# Minibinder design against a bacterial glutamyl-tRNA amidotransferase

Target sequence: MSLKQQLTDAMKEAMKAKASERLSTIRLIRSAIKNREIDTREELDDQEVIAILGTLVKQRKESAQVYRDNQRLDLAEKEEAELLILQEFLPEPLSDEELVALIDEIIGELGATSMRDMGPVMKSVGERAQGRADGKKASGLVKARLAG

Starting binder sequence: MSPEEAERRGKELLSQLVDILVEIMDNDHDYMRLPGRAPPEEMAGYVKRAKEQGAELRRILREIIAWKREVGLIQ

The two are predicted to dock like this:
């Protein structure tokens, strides 16, 4: 079942349950998807939906941090509640061990030895992880292995 | 109808209502986002779907009202 179908089913369940905050968050996700589809005139696949979800997650993390830095815990908690809802639709992230193993495999396959190889390595990590890798964590791990 | 049949029918009607509302919201969203120079046949397609969806919504609402009368929720 596609992520778009999962979101539609979740929206219907939230409507039946009168879960207004959950419904609002799912509508936000669906609106972002449909706006992108209108702009491109093509339906998004799951990877493209994951990218949209990732952007929305990043925005919520940044807003929550700003609110916490300004002692507005009430607003931070609201952002964090929406974040939890968004994360329900993301694939389970790779463990640290799985990510390290993937990076080492890619480095070996590409024969990567230096920072000039950073781009090709990161491209391959993105392609293989399929939304399951934290970009900053992966970047740091790759840099640690290529620096020299 | 039995109480079990009435409950099952009510759940069926709620599901139909939710389904059509989502379809209407999606079609309205797509229509409102059309660029100002969208082809006339594309605009006509959204309008036609809206008319069909409205008719289906009205059909479902009439069935919900009939169901409510049968189960004693309204007169």
């Amino acid at each position: 079942m596609s992520l778009k179908q999962q979101l539609t089913d979740a929206m219907k369940e939230a409507m039946k349950a009168k879960a207004s905050e959950r419904l609002s968050t799912i509508r936000l996700i669906r609106s972002a998807i449909k706006n992108r589809e209108i702009d491109t005139r093509e339906e998004l696949d799951d990877q493209e939906v994951i990218a949209i979800l990732g952007t929305l997650v990043k925005q919520r993390k940044e807003s929550a941090q700003v609110y916490r830095d300004n002692q507005r815990l009430d607003l931070a908690e609201k952002e964090e509640a929406e974040l939890l809802i968004l994360q329900e639709f993301l694939p389970e992230p790779l463990s640290d061990e799985e990510l390290v193993a993937l990076i080492d495999e890619i480095i070996g396959e590409l024969g990567a030895t230096s920072m000039r190889d950073m781009g090709p390595v990161m491209k391959s990590v993105g392609e293989r992880a399929q939304g399951r890798a934290d970009g900053k964590k992966a970047s740091g791990l790759v840099k640690a292995r290529l620096a020299g | 109808m039995s109480p079990e049949e009435a409950e099952r029918r009510g759940k069926e009607l709620l599901s139909q209502l939710v389904d059509i509302l989502v379809e209407i919201m999606d079609n309205d969203h797509d229509y409102m986002r059309l660029p100002g120079r969208a082809p006339p046949e594309e605009m006509a397609g959204y309008v036609k779907r809206a008319k069909e969806q409205g008719a289906e919504l009205r059909r479902i609402l009439r069935e919900i009202i009939a169901w409510k009368r049968e189960v004693g929720l309204i007169q």

All structures and binding outcomes here come from computation rather than experiment.

## 1. L21P and D26E

Status of L21P with D26E: predicted affinity falls far below that of the parent, the best design so far. In the parent's first helix, Leu21 rests against target Met15, while Asp26 forms a salt bridge with target Arg30 and lies against Lys34. The variant has no reliable binding pose. Proline may disrupt the helix, and the longer glutamate may misplace the charge. The starting design remains the parent.

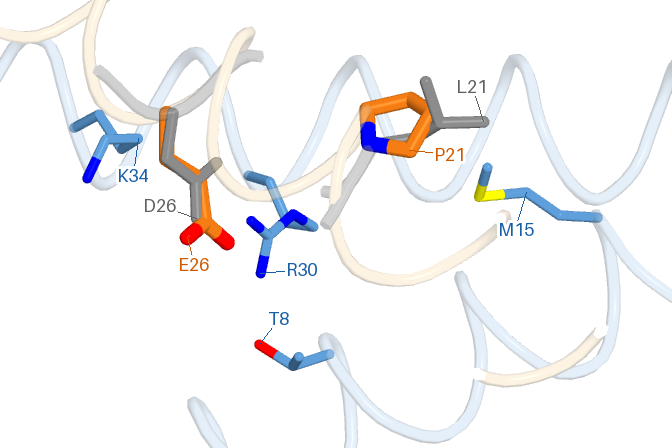
L21P and D26E overlaid on the parent's pose near target Met15, Arg30 and Lys34, with old side chains gray, new ones orange and target residues blue. In every panel, a dashed line is a polar contact in that particular model; the text counts only contacts that most of the models share.

## 2. V18I and E42M

In silico, the V18I and E42M variant's affinity declines sharply. Binder Val18, in the first helix, sits against target Lys12 and Met15, and binder Glu42, in the second, pairs with target Arg41. The variant cannot be placed with confidence. Isoleucine may crowd a snug site, and methionine cannot make a salt bridge, so either could be responsible. Neither is kept.

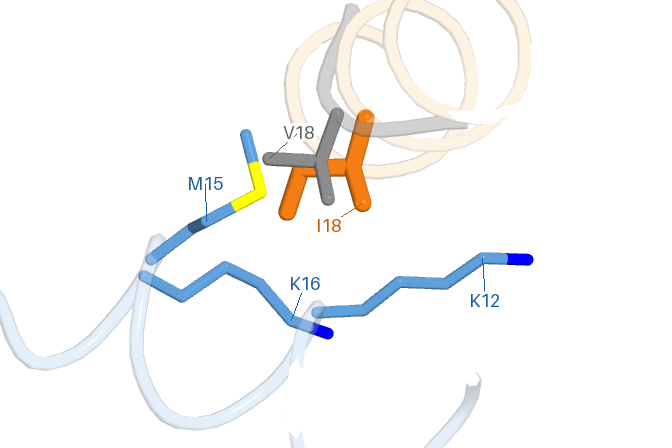
V18I overlaid on the parent's pose near target Lys12, Met15 and Lys16.

## 3. M25E and R33N

Here M25E and R33N raise predicted binding. Both lie in the binder's first helix. Met25 touches target Met11, whereas Glu25 lies along target Arg27 and forms a salt bridge with it. Asn33 keeps Arg33's contact with target Ile38 but drops its hydrogen bond to Asn35, and binder Val22 loses touch with target Met15. The new charge pair plausibly outweighs these losses, though the changes are not tested apart. This variant becomes the parent.

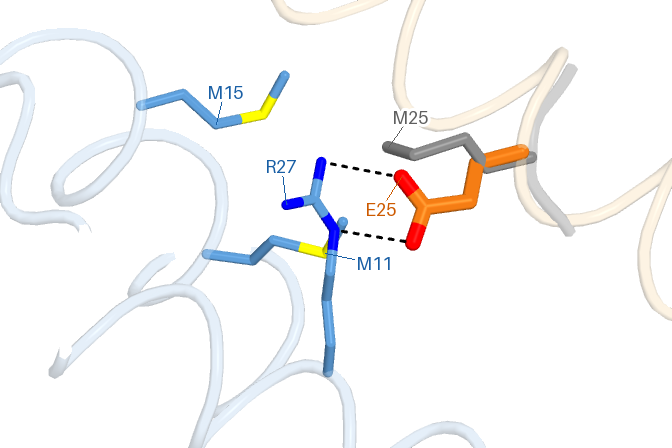
M25E near target Met11, Met15 and Arg27.

## 4. V18E and D26V

Once V18E and D26V are introduced, the design is predicted to bind far more weakly. No dependable pose emerges. Glutamate puts a charge where binder Val18 meets target Met15 and Lys12, and valine removes the acid that pairs binder Asp26 with target Arg30. Both may be poor matches, and the parent stands.

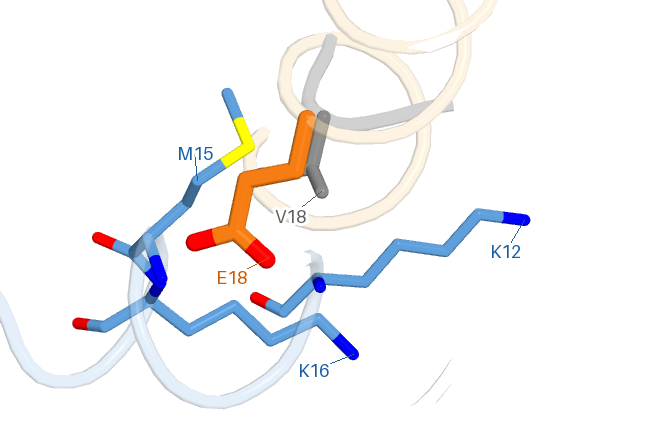
V18E overlaid on the parent's pose near target Lys12, Met15 and Lys16.

## 5. E25Y and N33W

Owing to E25Y and N33W, the modelled complex weakens. Binder Tyr25 only grazes target Arg27, Arg30 and Ser31, in place of Glu25's salt bridge. Binder Trp33 touches target Ile38, as Asn33 does. Arg37, in the binder's loop, gains contact with target Ile38, a salt bridge to Asp39 and a backbone hydrogen bond to Arg41, but these apparently do not make up for the lost charge pair. Both changes are dropped.

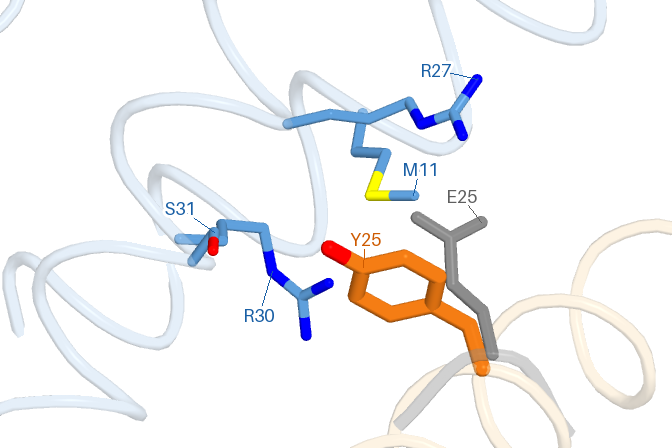
E25Y near target Arg27, Arg30 and Ser31.

## 6. V18R and D26E

Status of V18R with D26E: computed affinity is greatly diminished. The variant finds no convincing pose. Arginine replaces the compact binder Val18 with a long, positive side chain beside target Lys12 and Lys16, where repulsion is likely. D26E keeps the charge facing target Arg30 but alters its reach, and its share of the loss is unknown. The parent is unchanged.

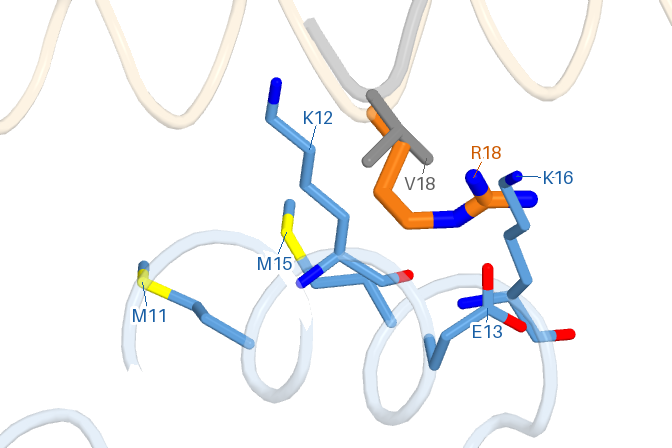
V18R overlaid on the parent's pose near target Lys12, Met15 and Lys16.

## 7. N33Y

In silico, the N33Y variant's affinity is on par with the parent's. Binder Asn33 rests on target Ile38, while the tyrosine only brushes it. Binder Arg37 picks up the same contacts with target Ile38, Asp39 and Arg41 as in step 5, perhaps offsetting the looser fit. The change is not adopted.

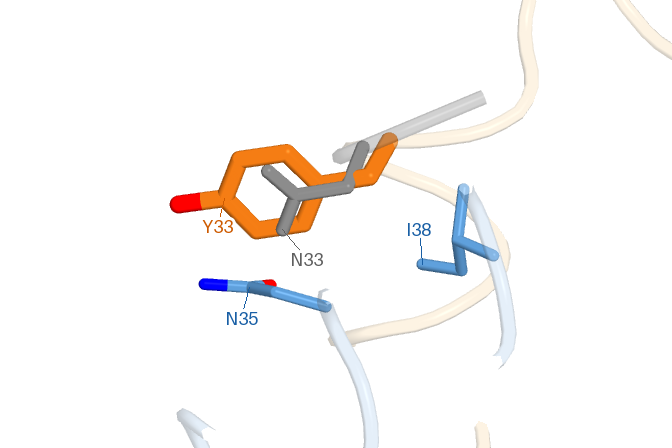
N33Y near target Asn35 and Ile38.

## 8. L21R and E25D

Here L21R and E25D lower predicted binding severely. No trustworthy pose is found. Arginine brings a charge to binder Leu21's nonpolar contact with target Met15. Aspartate is one carbon shorter than binder Glu25 and may struggle to reach target Arg27. Both are discarded.

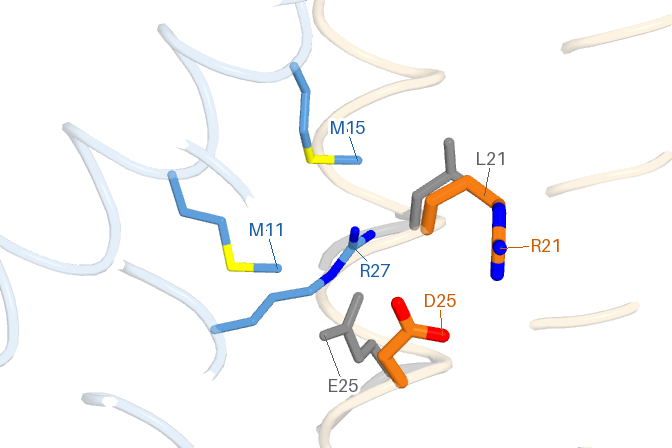
L21R and E25D overlaid on the parent's pose near target Met11, Met15 and Arg27.

## 9. P35A

Once P35A is introduced, the design becomes a tighter binder in the model. Pro35, in the binder's loop, scarcely reaches target Arg41, and Ala35 makes no lasting contact, so the benefit appears indirect. Binder Leu34 now meets target Ile38, and binder Arg37 and Glu42 form salt bridges with target Asp39 and Arg41, respectively. Removing proline's backbone constraint may let these residues settle against the target. P35A is carried forward.

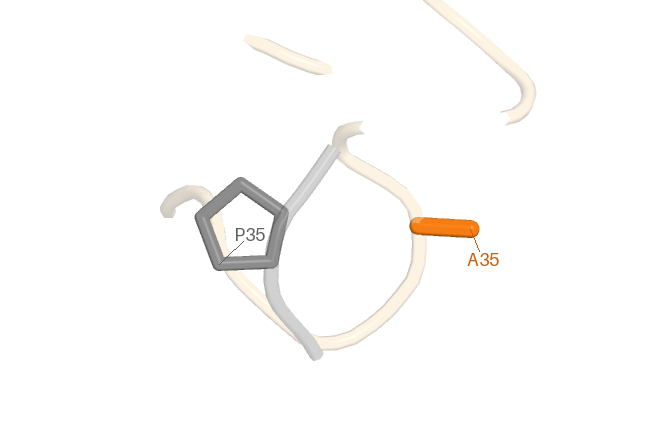
P35A with the old binder overlaid on the new pose and no target residue close enough to draw.

## 10. E25A and A38S

Owing to E25A and A38S, the predicted complex weakens greatly. Binder Ala25 gives up Glu25's salt bridge and packing with target Arg27. In the loop, binder Ser38 hydrogen-bonds to target Arg41, which Ala38 hardly touches. Binder Ser15 and Asp19 add contacts with target Lys16 and Lys12, but binder His29 loses its hydrogen bond to target Ser31. The missing glutamate is the likelier cause, and neither change is kept.

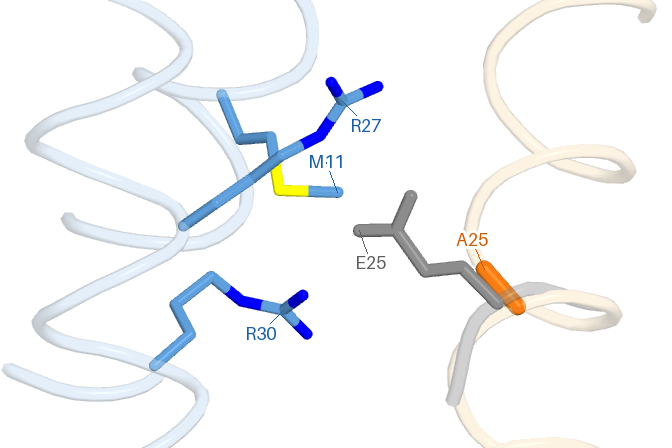
E25A near target Met11, Arg27 and Arg30.

## 11. M32E and N33Y

Status of M32E with N33Y: predicted affinity improves over the parent. Binder position 32 has no stable target contact as either methionine or glutamate. Where binder Asn33 touches only target Ile38, Tyr33 spreads across Asn35, Ile38 and Asp39 and hydrogen-bonds to Asp39. Binder Val18 gains contact with target Lys16 and binder Asp30 with target Ile38, while binder Glu42 loses its salt bridge.

Since N33Y alone is neutral in step 7, the tyrosine's fit may depend on Ala35, Glu32 or both. This variant becomes the parent.

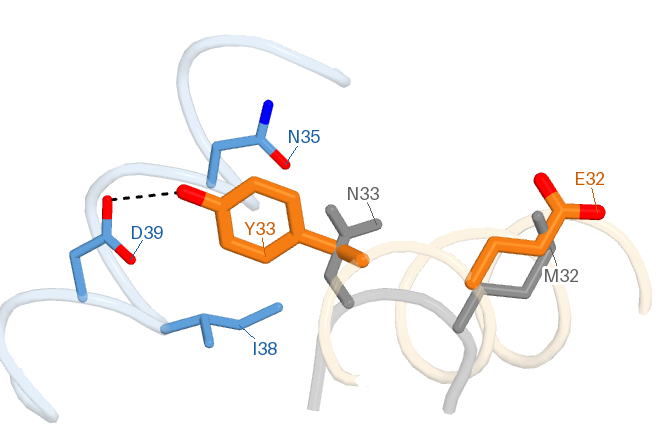
M32E and N33Y near target Asn35, Ile38 and Asp39.

## 12. E25R and Y33F

In silico, the E25R and Y33F variant's affinity drops far below the parent's. Its placement on the target is uncertain. Binder Glu25, which by now also touches target Met11, gives way to a residue likely to repel target Arg27. Phenylalanine keeps binder Tyr33's ring but lacks the hydroxyl for bonding to target Asp39. The parent is retained.

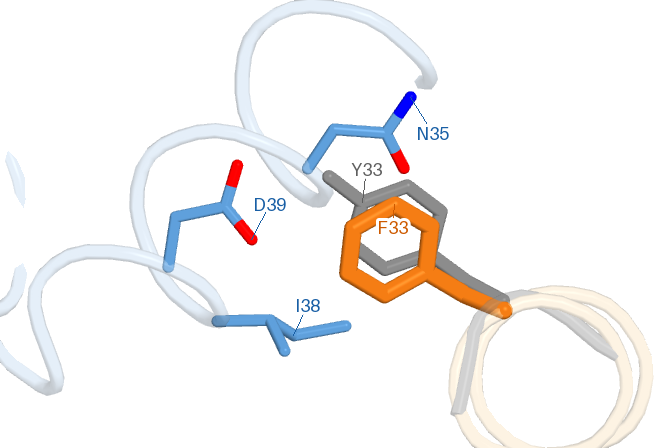
Y33F overlaid on the parent's pose near target Asn35, Ile38 and Asp39.

## 13. V18W and D26R

Here V18W and D26R cut predicted binding steeply. The model settles on no credible pose. Tryptophan is probably too bulky for binder Val18's place against target Lys12, Met15 and Lys16. Arginine at binder position 26 turns an attraction to target Arg30 into a likely repulsion. Neither change goes forward.

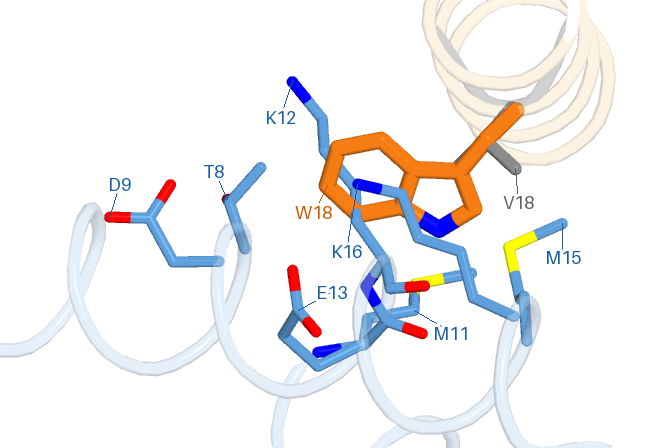
V18W overlaid on the parent's pose near target Lys12, Met15 and Lys16.

## 14. D26R and Y33N

Once D26R and Y33N are introduced, the binder is expected to be much weaker. Again there is no reliable pose. Reverting binder position 33 removes the ring that covers target Asn35, Ile38 and Asp39. Earlier parents dock with Asn33, however, so the positive charge facing target Arg30 and Lys34 is the stronger suspect. The parent stays.

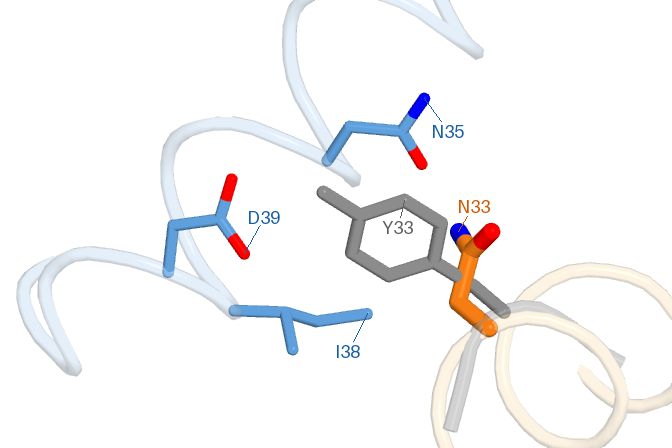
Y33N overlaid on the parent's pose near target Asn35, Ile38 and Asp39.

## 15. D19S and L21M

With D19S and L21M, the modelled complex stays about as strong as before. In the binder's first helix, Ser19 replaces Asp19's salt bridge to target Lys12 with a hydrogen bond, and Met21 rests on target Met15 as leucine does. Binder Val22 shifts from target Lys12 to Met15, and binder Glu25 loses its packing against target Met11 and Arg27. Keeping one position polar and the other hydrophobic seems sufficient, but the pair is not adopted.

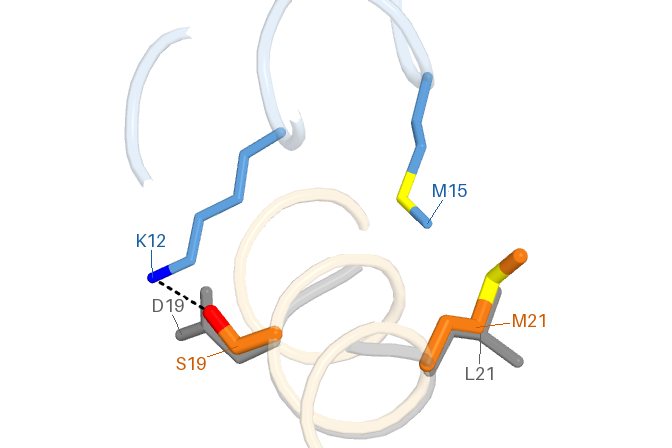
D19S and L21M near target Lys12 and Met15.

## 16. D30E and Y33K

Status of D30E with Y33K: predicted affinity is far below the parent's. In the binder's first helix, Asp30 forms a salt bridge with target Lys34 and touches Ile38, next to Tyr33's contacts with target Asn35, Ile38 and Asp39. Neither replacement holds a lasting contact. The pose shifts, and binder Val18 and Glu25 lose some packing too. Suitable charges alone appear insufficient, perhaps because length and shape also matter. Both changes are dropped.

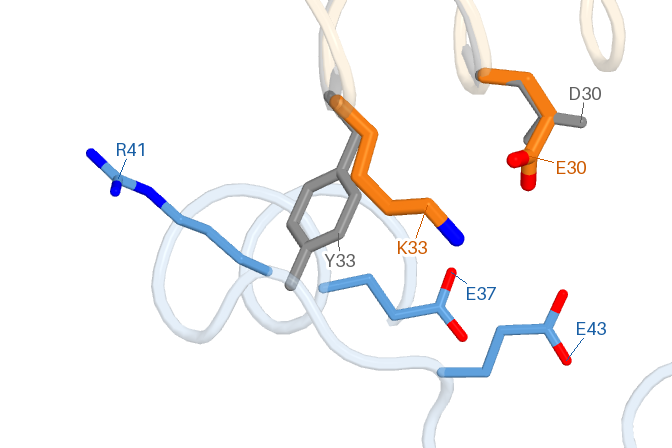
D30E and Y33K near target Glu37, Arg41 and Glu43, with the old binder overlaid on the new pose.

## 17. D30N

In silico, the D30N variant's affinity declines drastically. This single change leaves no dependable pose. Asparagine is nearly the size of binder Asp30 but is neutral, which suggests that the salt bridge to target Lys34 is a key anchor. The parent keeps its aspartate.

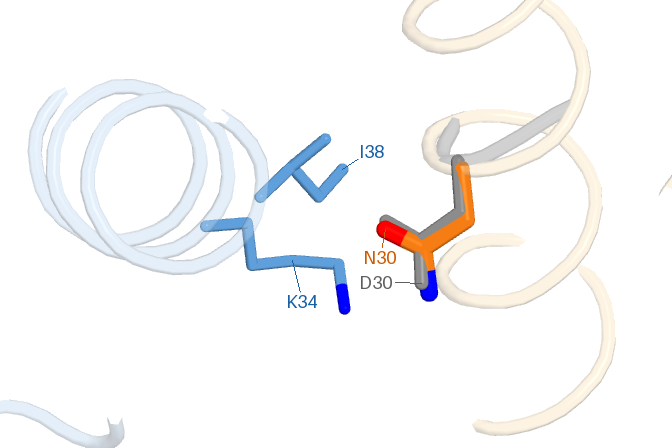
D30N overlaid on the parent's pose near target Lys34 and Ile38.

## 18. E25P

Here E25P lowers predicted binding by a wide margin. Binder Pro25 keeps none of Glu25's contacts with target Met11 and Arg27. Binder Val22 gains target Met15, but binder Leu14 leaves target Lys16 and binder His29 loses its hydrogen bond to target Ser31. Proline removes the charge and probably distorts the helix as well. It is not kept.

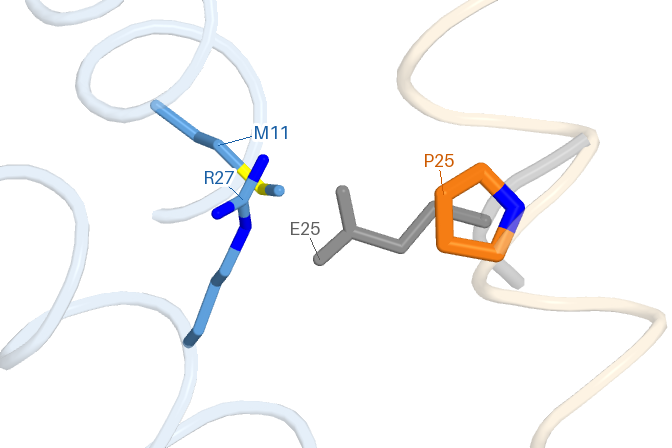
E25P near target Met11 and Arg27.

## What the predictions favor

The best design comes from step 11. It differs from the start by M25E, M32E, R33Y and P35A, and is predicted to bind far better, with a confidently modelled interface.

Final binder sequence: MSPEEAERRGKELLSQLVDILVEIEDNDHDYEYLAGRAPPEEMAGYVKRAKEQGAELRRILREIIAWKREVGLIQ

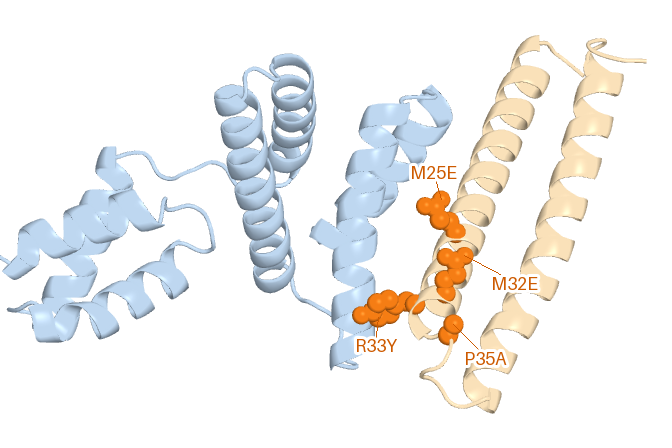
The final complex, with the target pale blue, the binder pale orange and side chains that differ from the start as orange spheres.

The predictions favor a binder helix that presents acids to the target's basic residues: Glu25 to target Arg27, Asp26 to target Arg30 and Asp30 to target Lys34. Every replacement of these acids fares worse, even by the other acid, although only D30N and E25P are tested alone. Between them, binder His29 hydrogen-bonds to target Ser31 and Asn35.

At one end, binder Leu14, Val18, Leu21 and Val22 provide hydrophobic cover for target Met11, Lys12, Met15 and Lys16. No variant with a larger or charged residue at binder position 18 docks reliably, though each carries a second change. Serine at position 19 and methionine at 21 are tolerated together.

At the other end, the favored arrangement has binder Tyr33 and Leu34 against target Ile38, and binder Tyr33 and Arg37 bonded to target Asp39, with alanine at loop position 35 and Glu32 alongside. The predictions argue against proline in the binding helix, positive charges facing the target's basic residues, and trading away the central salt bridges for peripheral contacts.